Side-chain changes in a minibinder designed against a Symmachiella BON domain protein

The target was a BON domain protein from Symmachiella, possibly one domain of a longer chain. The site lay along one of its helices and the neighbouring loops and strand. All structures and outcomes described here came from computation, and none was measured.

Target sequence: MPGLVREDRKRNRLNSRDAEIEESVLENLRATSISFGESIACQCQDGRLVLTGTLPSYYHKQLAQEIAGQVEGVRVVINQIQVDFAKSSRPR

Starting binder, 89 residues: MLEEIRKLMRNWGPGKEIAEKLAKRGLAFPAEEQEENRDKELEEALKMSDEELEEFVEELRKDIPENYPGPTEKDRKKFRELVKKERNQ

Here is the predicted structure of the unmutated complex.
């Protein structure tokens, strides 16, 4: 047992590997697009990564899935990102 | 004309090999779902005004590095032309 990481963290985070996966996914998303970094959140538990947020196209949603899926340790991607074609500057 | 637009949209998505590997592992949309998503996107584009369509197409590439696979300027121009033409049929 290499460390005592449990006392500062929620039980639903099984280990520090999940936290590292979350950080890597967000870092790669931000590196691809500033709007991904601002629009997408993720939560990982035992390699099961949930993506949430809002993006302006299905192209962007699929791109986010691809980026997240390439991160080491991700075993499942549950993509709950919503597509909103009016997200940019289209008020109506 | 719809199939020509769909073919164009397929070419600017994730690389086929990568998408297939990820889909087998549950990490990407299955191919059928990807086609459904493309159809939904096209259906919405067909409802857009010319101004809305311009904005939408510009948004596809915004802030994404040029070395990443995605719609080229030629692809975006062709997409607008085909959508406008299909709308008027």
């Amino acid at each position: 047992m290499p460390g005592l990481v449990r006392e500062d963290r929620k039980r639903n985070r099984l280990n520090s590997r999940d936290a590292e996966i979350e950080e890597s996914v967000l870092e790669n998303l931000r590196a691809t697009s500033i709007s991904f970094g601002e629009s997408i959140a993720c939560q990982c538990q035992d390699g099961r990564l949930v993506l949430t947020g809002t993006l302006p196209s299905y192209y962007h949603k699929q791109l986010a899935q691809e980026i997240a899926g390439q991160v080491e340790g991700v075993r499942v991607v549950i993509n709950q990102i919503q597509v909103d074609f009016a997200k940019s500057s289209r008020p109506r | 004309m719809l199939e020509e637009i769909r073919k164009l949209m397929r070419n600017w998505g994730p690389g086929k090999e990568i998408a297939e590997k990820l889909a087998k592992r549950g990490l990407a949309f299955p191919a059928e779902e990807q086609e459904e998503n493309r159809d939904k996107e096209l259906e919405e584009a067909l409802k857009m005004s010319d101004e809305e369509l311009e904005e939408f197409v510009e948004e596809l590439r915004k802030d994404i590095p040029e070395n990443y696979p995605g719609p080229t300027e030629k692809d975006r121009k062709k997409f607008r032309e085909l959508v406008k033409k299909e709308r008027n049929q």

Each round altered the best design so far, called the template, and was judged against it.

The first round introduced K62V in a binder loop, where the lysine only grazed target S33. Relative to the template, predicted affinity was raised, and the change was kept. The valine lay lightly against target T32, S33 and H60, while binder I18 gained packing on target Q70 and binder L27 and P69 lost some contacts. These scattered shifts offered no clear cause.

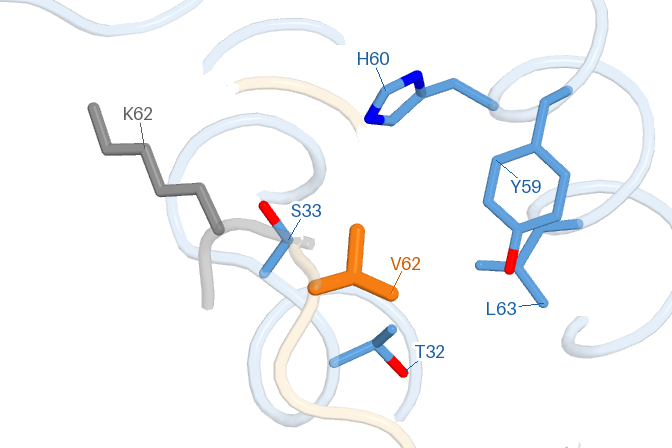
K62V near target T32, S33 and H60, with the old binder laid onto the new pose, the old side chain gray, the new one orange and target residues blue. In every panel, a dashed line is a polar contact in that particular model; some don't hold up in repeat predictions, and the text doesn't count them.

The second round made F29V, replacing a loop phenylalanine that rested on target Q62 and Q65. Computed binding was essentially unaltered, and the template stood. Valine reached both glutamines, suggesting that this contact did not require a ring.

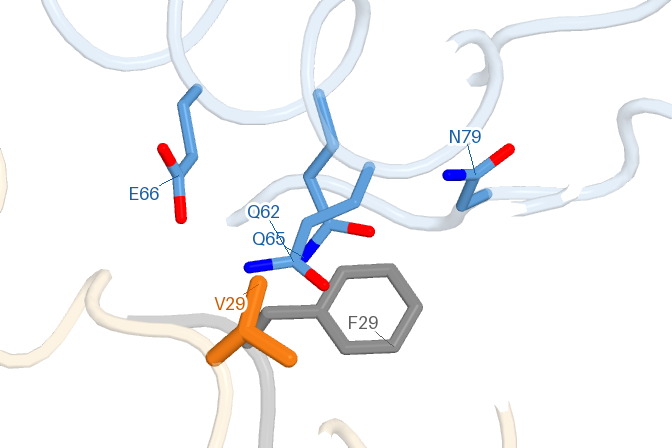
F29V beside target Q62, Q65, E66 and N79.

In the third round the binder was changed by L27I, at a loop leucine lying against target G69 and V76. Predicted binding was impaired. Isoleucine touched target V74 and R75 instead, and binder R25, F29 and E41 each lost an interaction. Branching closer to the backbone may have kept the side chain from settling where leucine did.

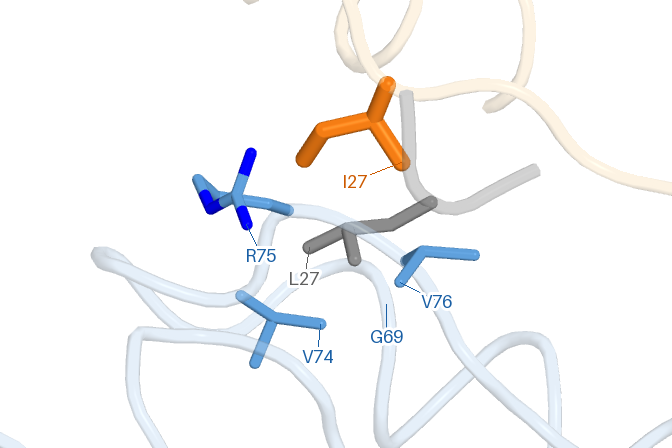
L27I among target G69, V74, R75 and V76, with the old binder laid onto the new pose.

The fourth round made E41D in the binder's third helix. The glutamate packed on target S57, Y58 and F85 and hydrogen-bonded to the backbone of target Y58 and Y59. Under this change, predicted affinity moved upward, and D41 entered the template. Aspartate gave up F85 but kept the rest, while binder F29 reached target K61 and binder E59 reached target S88. Y58 and Y59 begin a target helix, where free backbone amides welcome a carboxylate, and the shorter side chain probably capped them with less flexibility to lose.

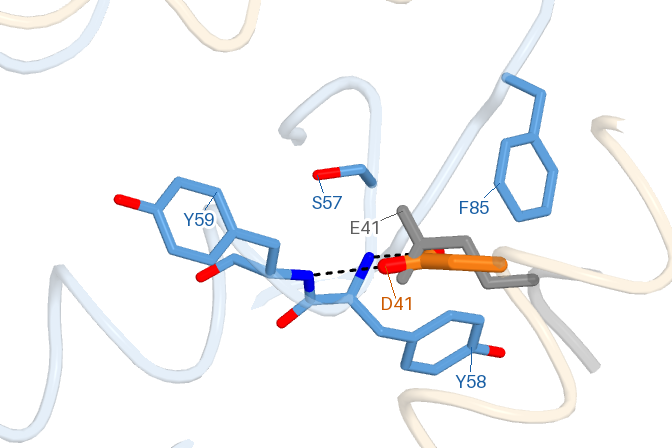
E41D with target S57, Y58, Y59 and F85.

The fifth round combined E59Q, L60I and D63A. In the binder's fourth helix, E59 touched target S88 and bonded through its backbone to target H60, and L60 lay on target Y59; in the following loop, D63 shared a backbone hydrogen bond with target T32. Predicted affinity was neither raised nor lowered, and the set was dropped. Q59 kept the H60 bond and met target P56, I60 stayed on Y59, and A63 lost the T32 bond. Binder P65 gained packing on target T32 and L63, so gains and losses may have cancelled.

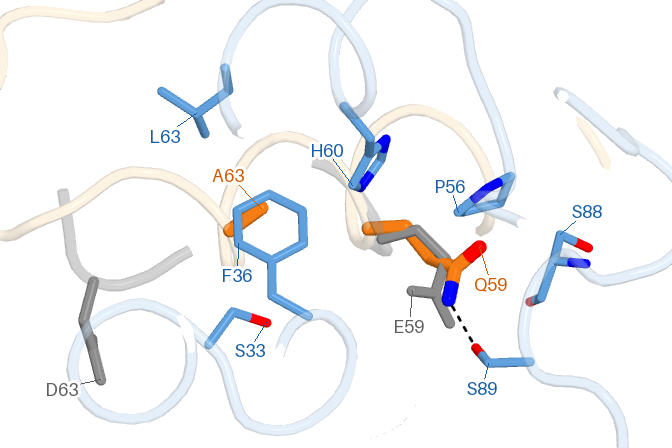
E59Q and D63A with target S33, F36, P56, H60, L63, S88 and S89.

The sixth round combined P14F, Q34R and E59A. Loop residue P14 rested on target E66, Q34 in the third helix on target Q62, and E59 on target S88 and H60. The computation gave tighter binding, and all three were carried forward. F14 spread across target L63, E66 and I67, R34 remained on Q62, and A59 kept only the backbone bond to H60. Covering hydrophobic surface with a ring was a plausible benefit, but no single change could be credited.

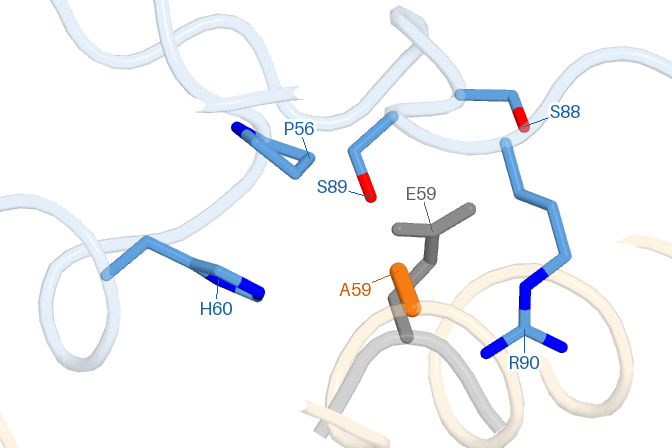
E59A near target P56, H60, S88, S89 and R90.

In the seventh round the binder received I18S, A19Y and D41F. In its second helix, I18 and A19 merely brushed target Q70 and E66, respectively, while D41 capped the target helix at Y58 and Y59. Predicted binding was severely impaired, and the variant could not be placed reliably on the target. Loss of the cap was a likely cause, although this round could not separate the three changes.

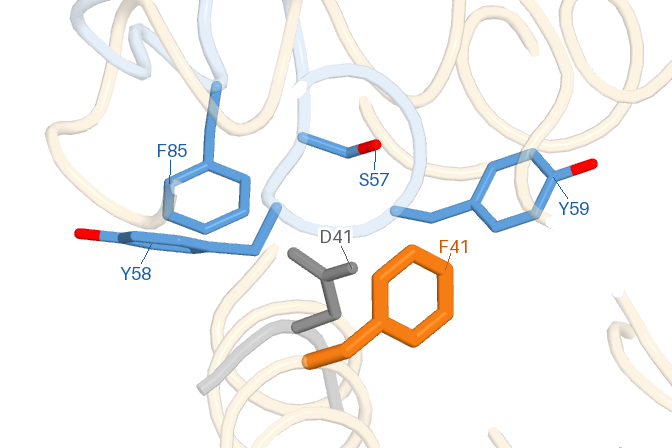
D41F by target S57, Y58, Y59 and F85, with the variant laid onto the earlier design's pose.

The eighth round made L27N, where the leucine now lay across target G69, V74, R75 and V76. Predicted affinity moved downward. Asparagine hydrogen-bonded to the backbone of target G69, V74 and V77, and binder R25 added backbone partners nearby, but packing on V74, R75 and V76 disappeared. Polar groups must shed water to form such bonds, which apparently did not repay the lost nonpolar contact.

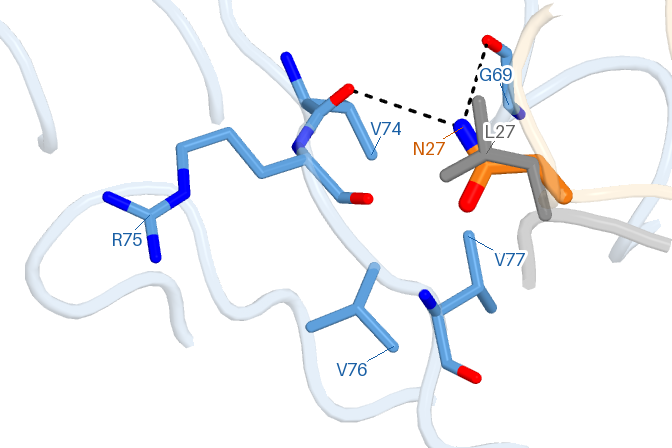
L27N among target G69, V74, R75, V76 and V77.

The ninth round put L27M at the same leucine, on the target patch formed by G69 and V74 to V76. Predicted affinity was lowered. Methionine kept G69, V74 and R75 and bonded through its backbone to target Q65, but missed V76. Isoleucine and asparagine had also missed that valine, suggesting that leucine's fit against it mattered.

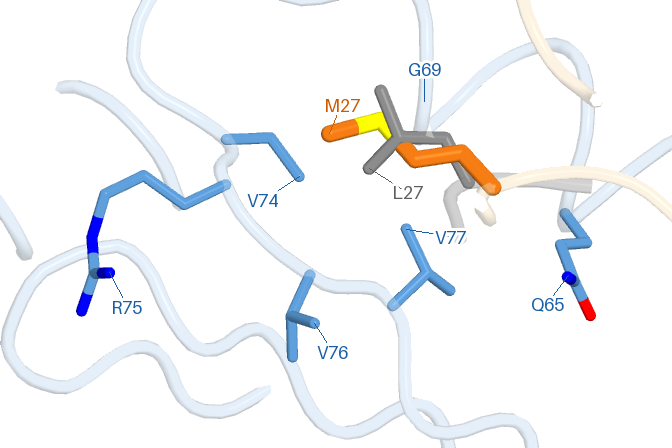
L27M with target Q65, G69, V74, R75, V76 and V77.

The tenth round made D41F alone, replacing the aspartate bonded to the backbone of target Y58 and Y59. Computed binding was far weaker, again with no trustworthy placement of the binder. This change was thus sufficient for a loss like that of the seventh round, presumably because a bulky ring cannot stand in for a hydrogen-bonding carboxylate.

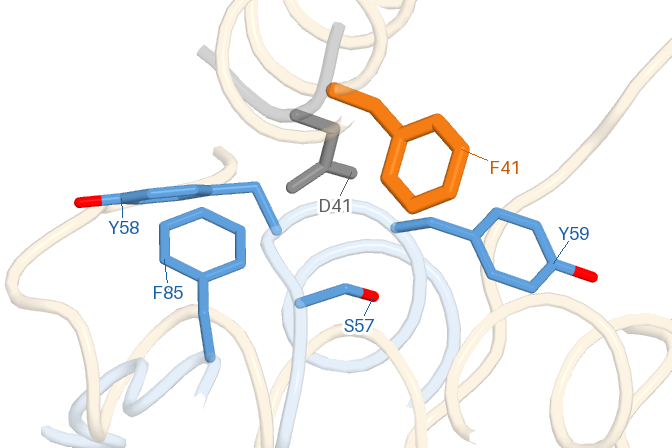
D41F with target S57, Y58, Y59 and F85, the variant being laid onto the earlier design's pose.

In the eleventh round the binder was changed by D41E, lengthening the acid that sat against target S57, Y58 and Y59. A large impairment of binding was predicted. Glutamate kept the backbone hydrogen bonds and regained target F85. The direction agreed with the fourth round, but the contacts did not explain the size of the loss.

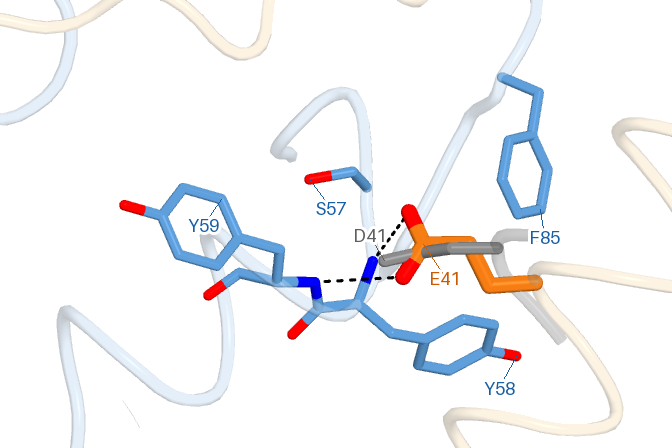
D41E beside target S57, Y58, Y59 and F85.

The twelfth round made A59Q, where the alanine engaged target H60 through its backbone. Predicted affinity did not move appreciably, and alanine was retained. Glutamine preserved that bond and added packing on target P56, so the side chain here seemed to matter little.

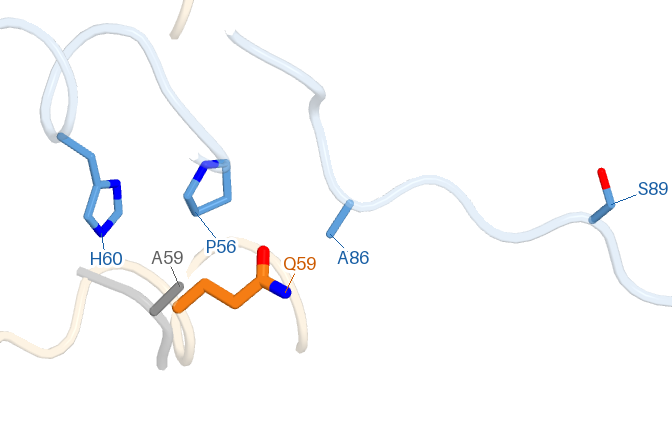
A59Q near target P56, H60, A86 and S89.

The thirteenth round introduced K16E in the binder's second helix, at a lysine with no persistent target contact. Predicted affinity was raised, and the change joined the template. The glutamate also stayed clear of the target, though binder F29 gained packing on target N79. An effect on overall charge or helix stability was possible, but direct contacts gave no explanation.

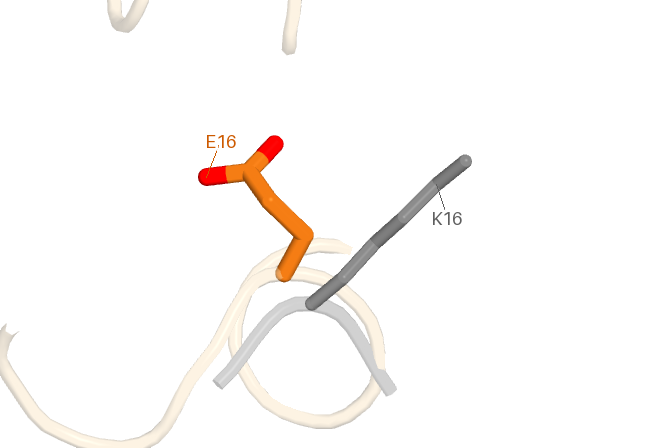
K16E, with no target residue close enough to be drawn.

The fourteenth round made D41S at the aspartate capping target Y58 and Y59. Computed binding was much weaker. Serine only skimmed target Y58 and F85 and formed neither backbone hydrogen bond. Its short, uncharged hydroxyl was evidently a poor substitute for the carboxylate.

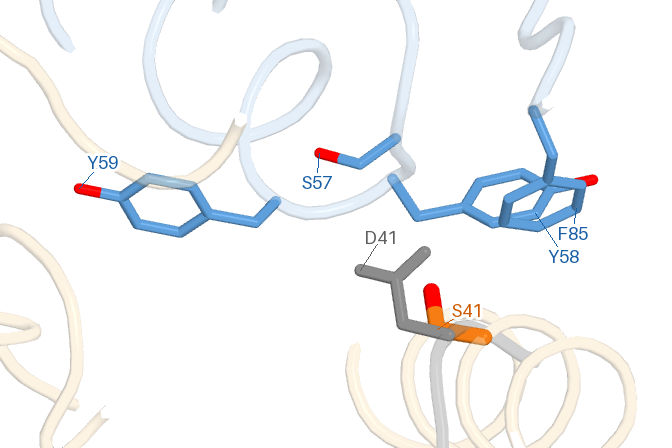
D41S with target S57, Y58, Y59 and F85.

In the fifteenth round the binder was changed by F56W in its fourth helix, where phenylalanine lay on target S57 and F85. No net effect on binding was predicted, and the template stood. Tryptophan kept both partners, reached target S88 and hydrogen-bonded to the backbone of target P56, while binder I64 replaced binder Y68 against target L63. The smaller ring apparently did the useful work already.

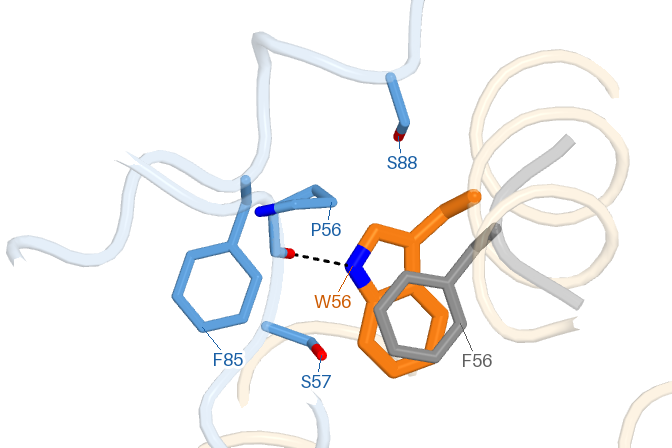
F56W against target P56, S57, F85 and S88.

The sixteenth round made F29W, where phenylalanine now spanned target K61, Q62, Q65 and N79. Predicted affinity stayed about level, and the change was not kept. Tryptophan held only K61 and Q62, and binder N37 lost its hydrogen bond to Q62, while binder L27 gained a backbone bond to Q65. Together with the valine result, this suggested a position tolerant of different sizes.

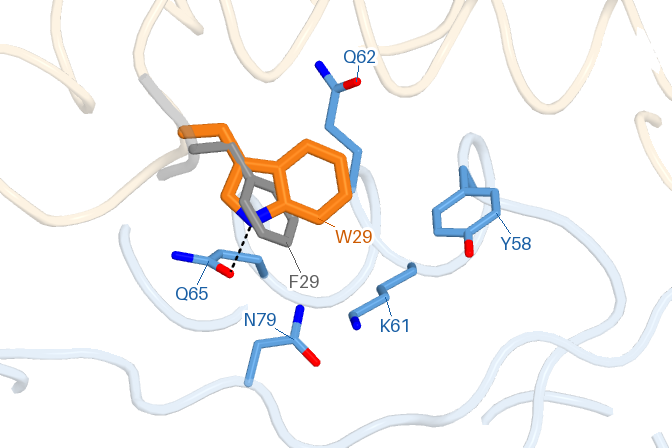
F29W with target Y58, K61, Q62, Q65 and N79.

The seventeenth round introduced Y68F at a loop tyrosine resting on target L63. Predicted affinity was neither raised nor lowered, and tyrosine remained. Phenylalanine packed on the same leucine, implying that the hydroxyl was dispensable.

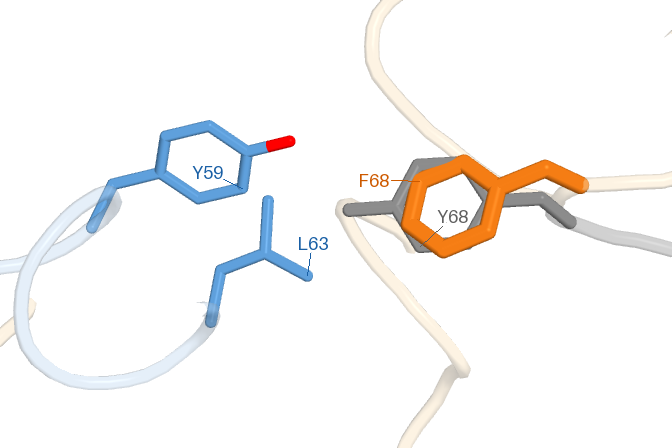
Y68F near target Y59 and L63.

The eighteenth round made I18V, at an isoleucine in marginal contact with target Q70. Computed binding was about the same, and the template stood. Valine was equally peripheral, and binder Y68 lost its packing on target L63 at no evident cost.

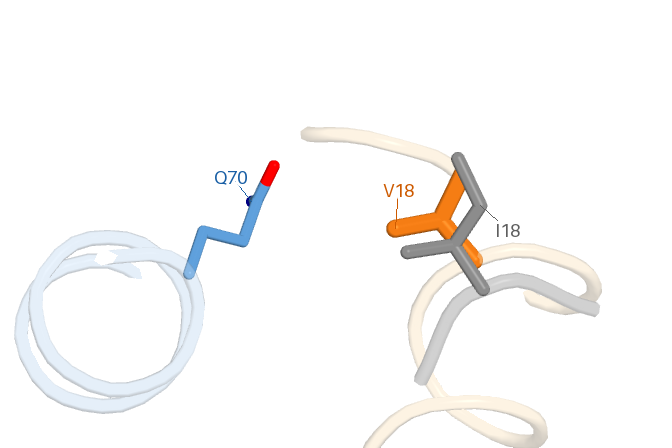
I18V beside target Q70.

In the nineteenth round D41E was applied to the template now carrying E16, again replacing the aspartate bonded to target Y58 and Y59. Predicted binding was strongly impaired. Glutamate made the same bonds and touched target F85, while binder N37 lost its hydrogen bond to target Q62. The repeated result supported a preference for the shorter acid, perhaps for reasons of geometry that the contacts alone did not reveal.

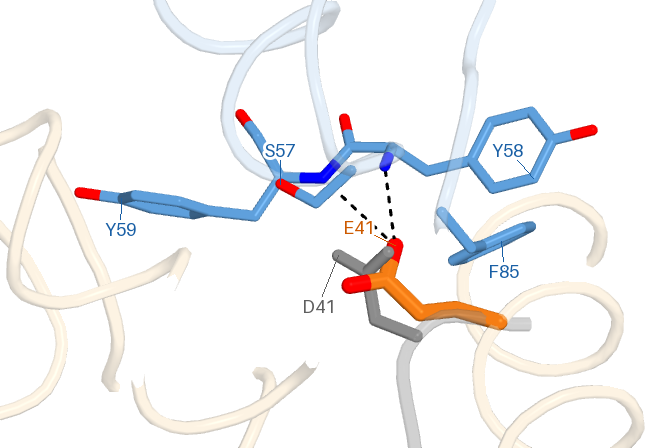
D41E at target S57, Y58, Y59 and F85.

The best design overall carried P14F, K16E, Q34R, E41D, E59A and K62V. It was predicted to bind far better than the starting design, with a confidently modelled interface.

Final binder: MLEEIRKLMRNWGFGEEIAEKLAKRGLAFPAEEREENRDKDLEEALKMSDEELEEFVEALRVDIPENYPGPTEKDRKKFRELVKKERNQ

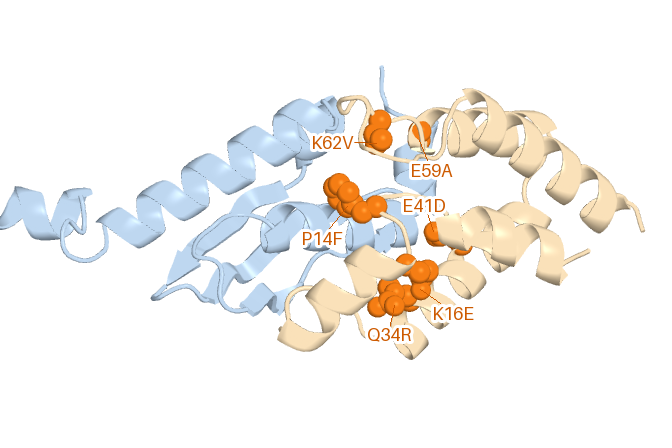
The whole final complex, with the target pale blue, the binder pale orange and side chains that differ from the start as orange spheres.

Above all, the predictions favored aspartate at binder position 41, capping the target helix at Y58 and Y59, and leucine at position 27, fitted against target G69 and V74 to V76. They disfavored a longer acid, a small hydroxyl or a ring at 41, and isoleucine, methionine or asparagine at 27.

Around these anchors, the favored design placed binder W12, L60 and P71 on target Y59, and binder F14 over target L63 and I67, although F14 was never tested alone. Valine at binder position 62 and glutamate at 16 were also favored, for less certain reasons. Either aromatic tried served at binder positions 56 and 68, facing target F85 and L63, respectively, and positions 18, 29 and 59 tolerated the single changes made there. Larger side chains or extra hydrogen bonds did not in themselves improve predicted binding.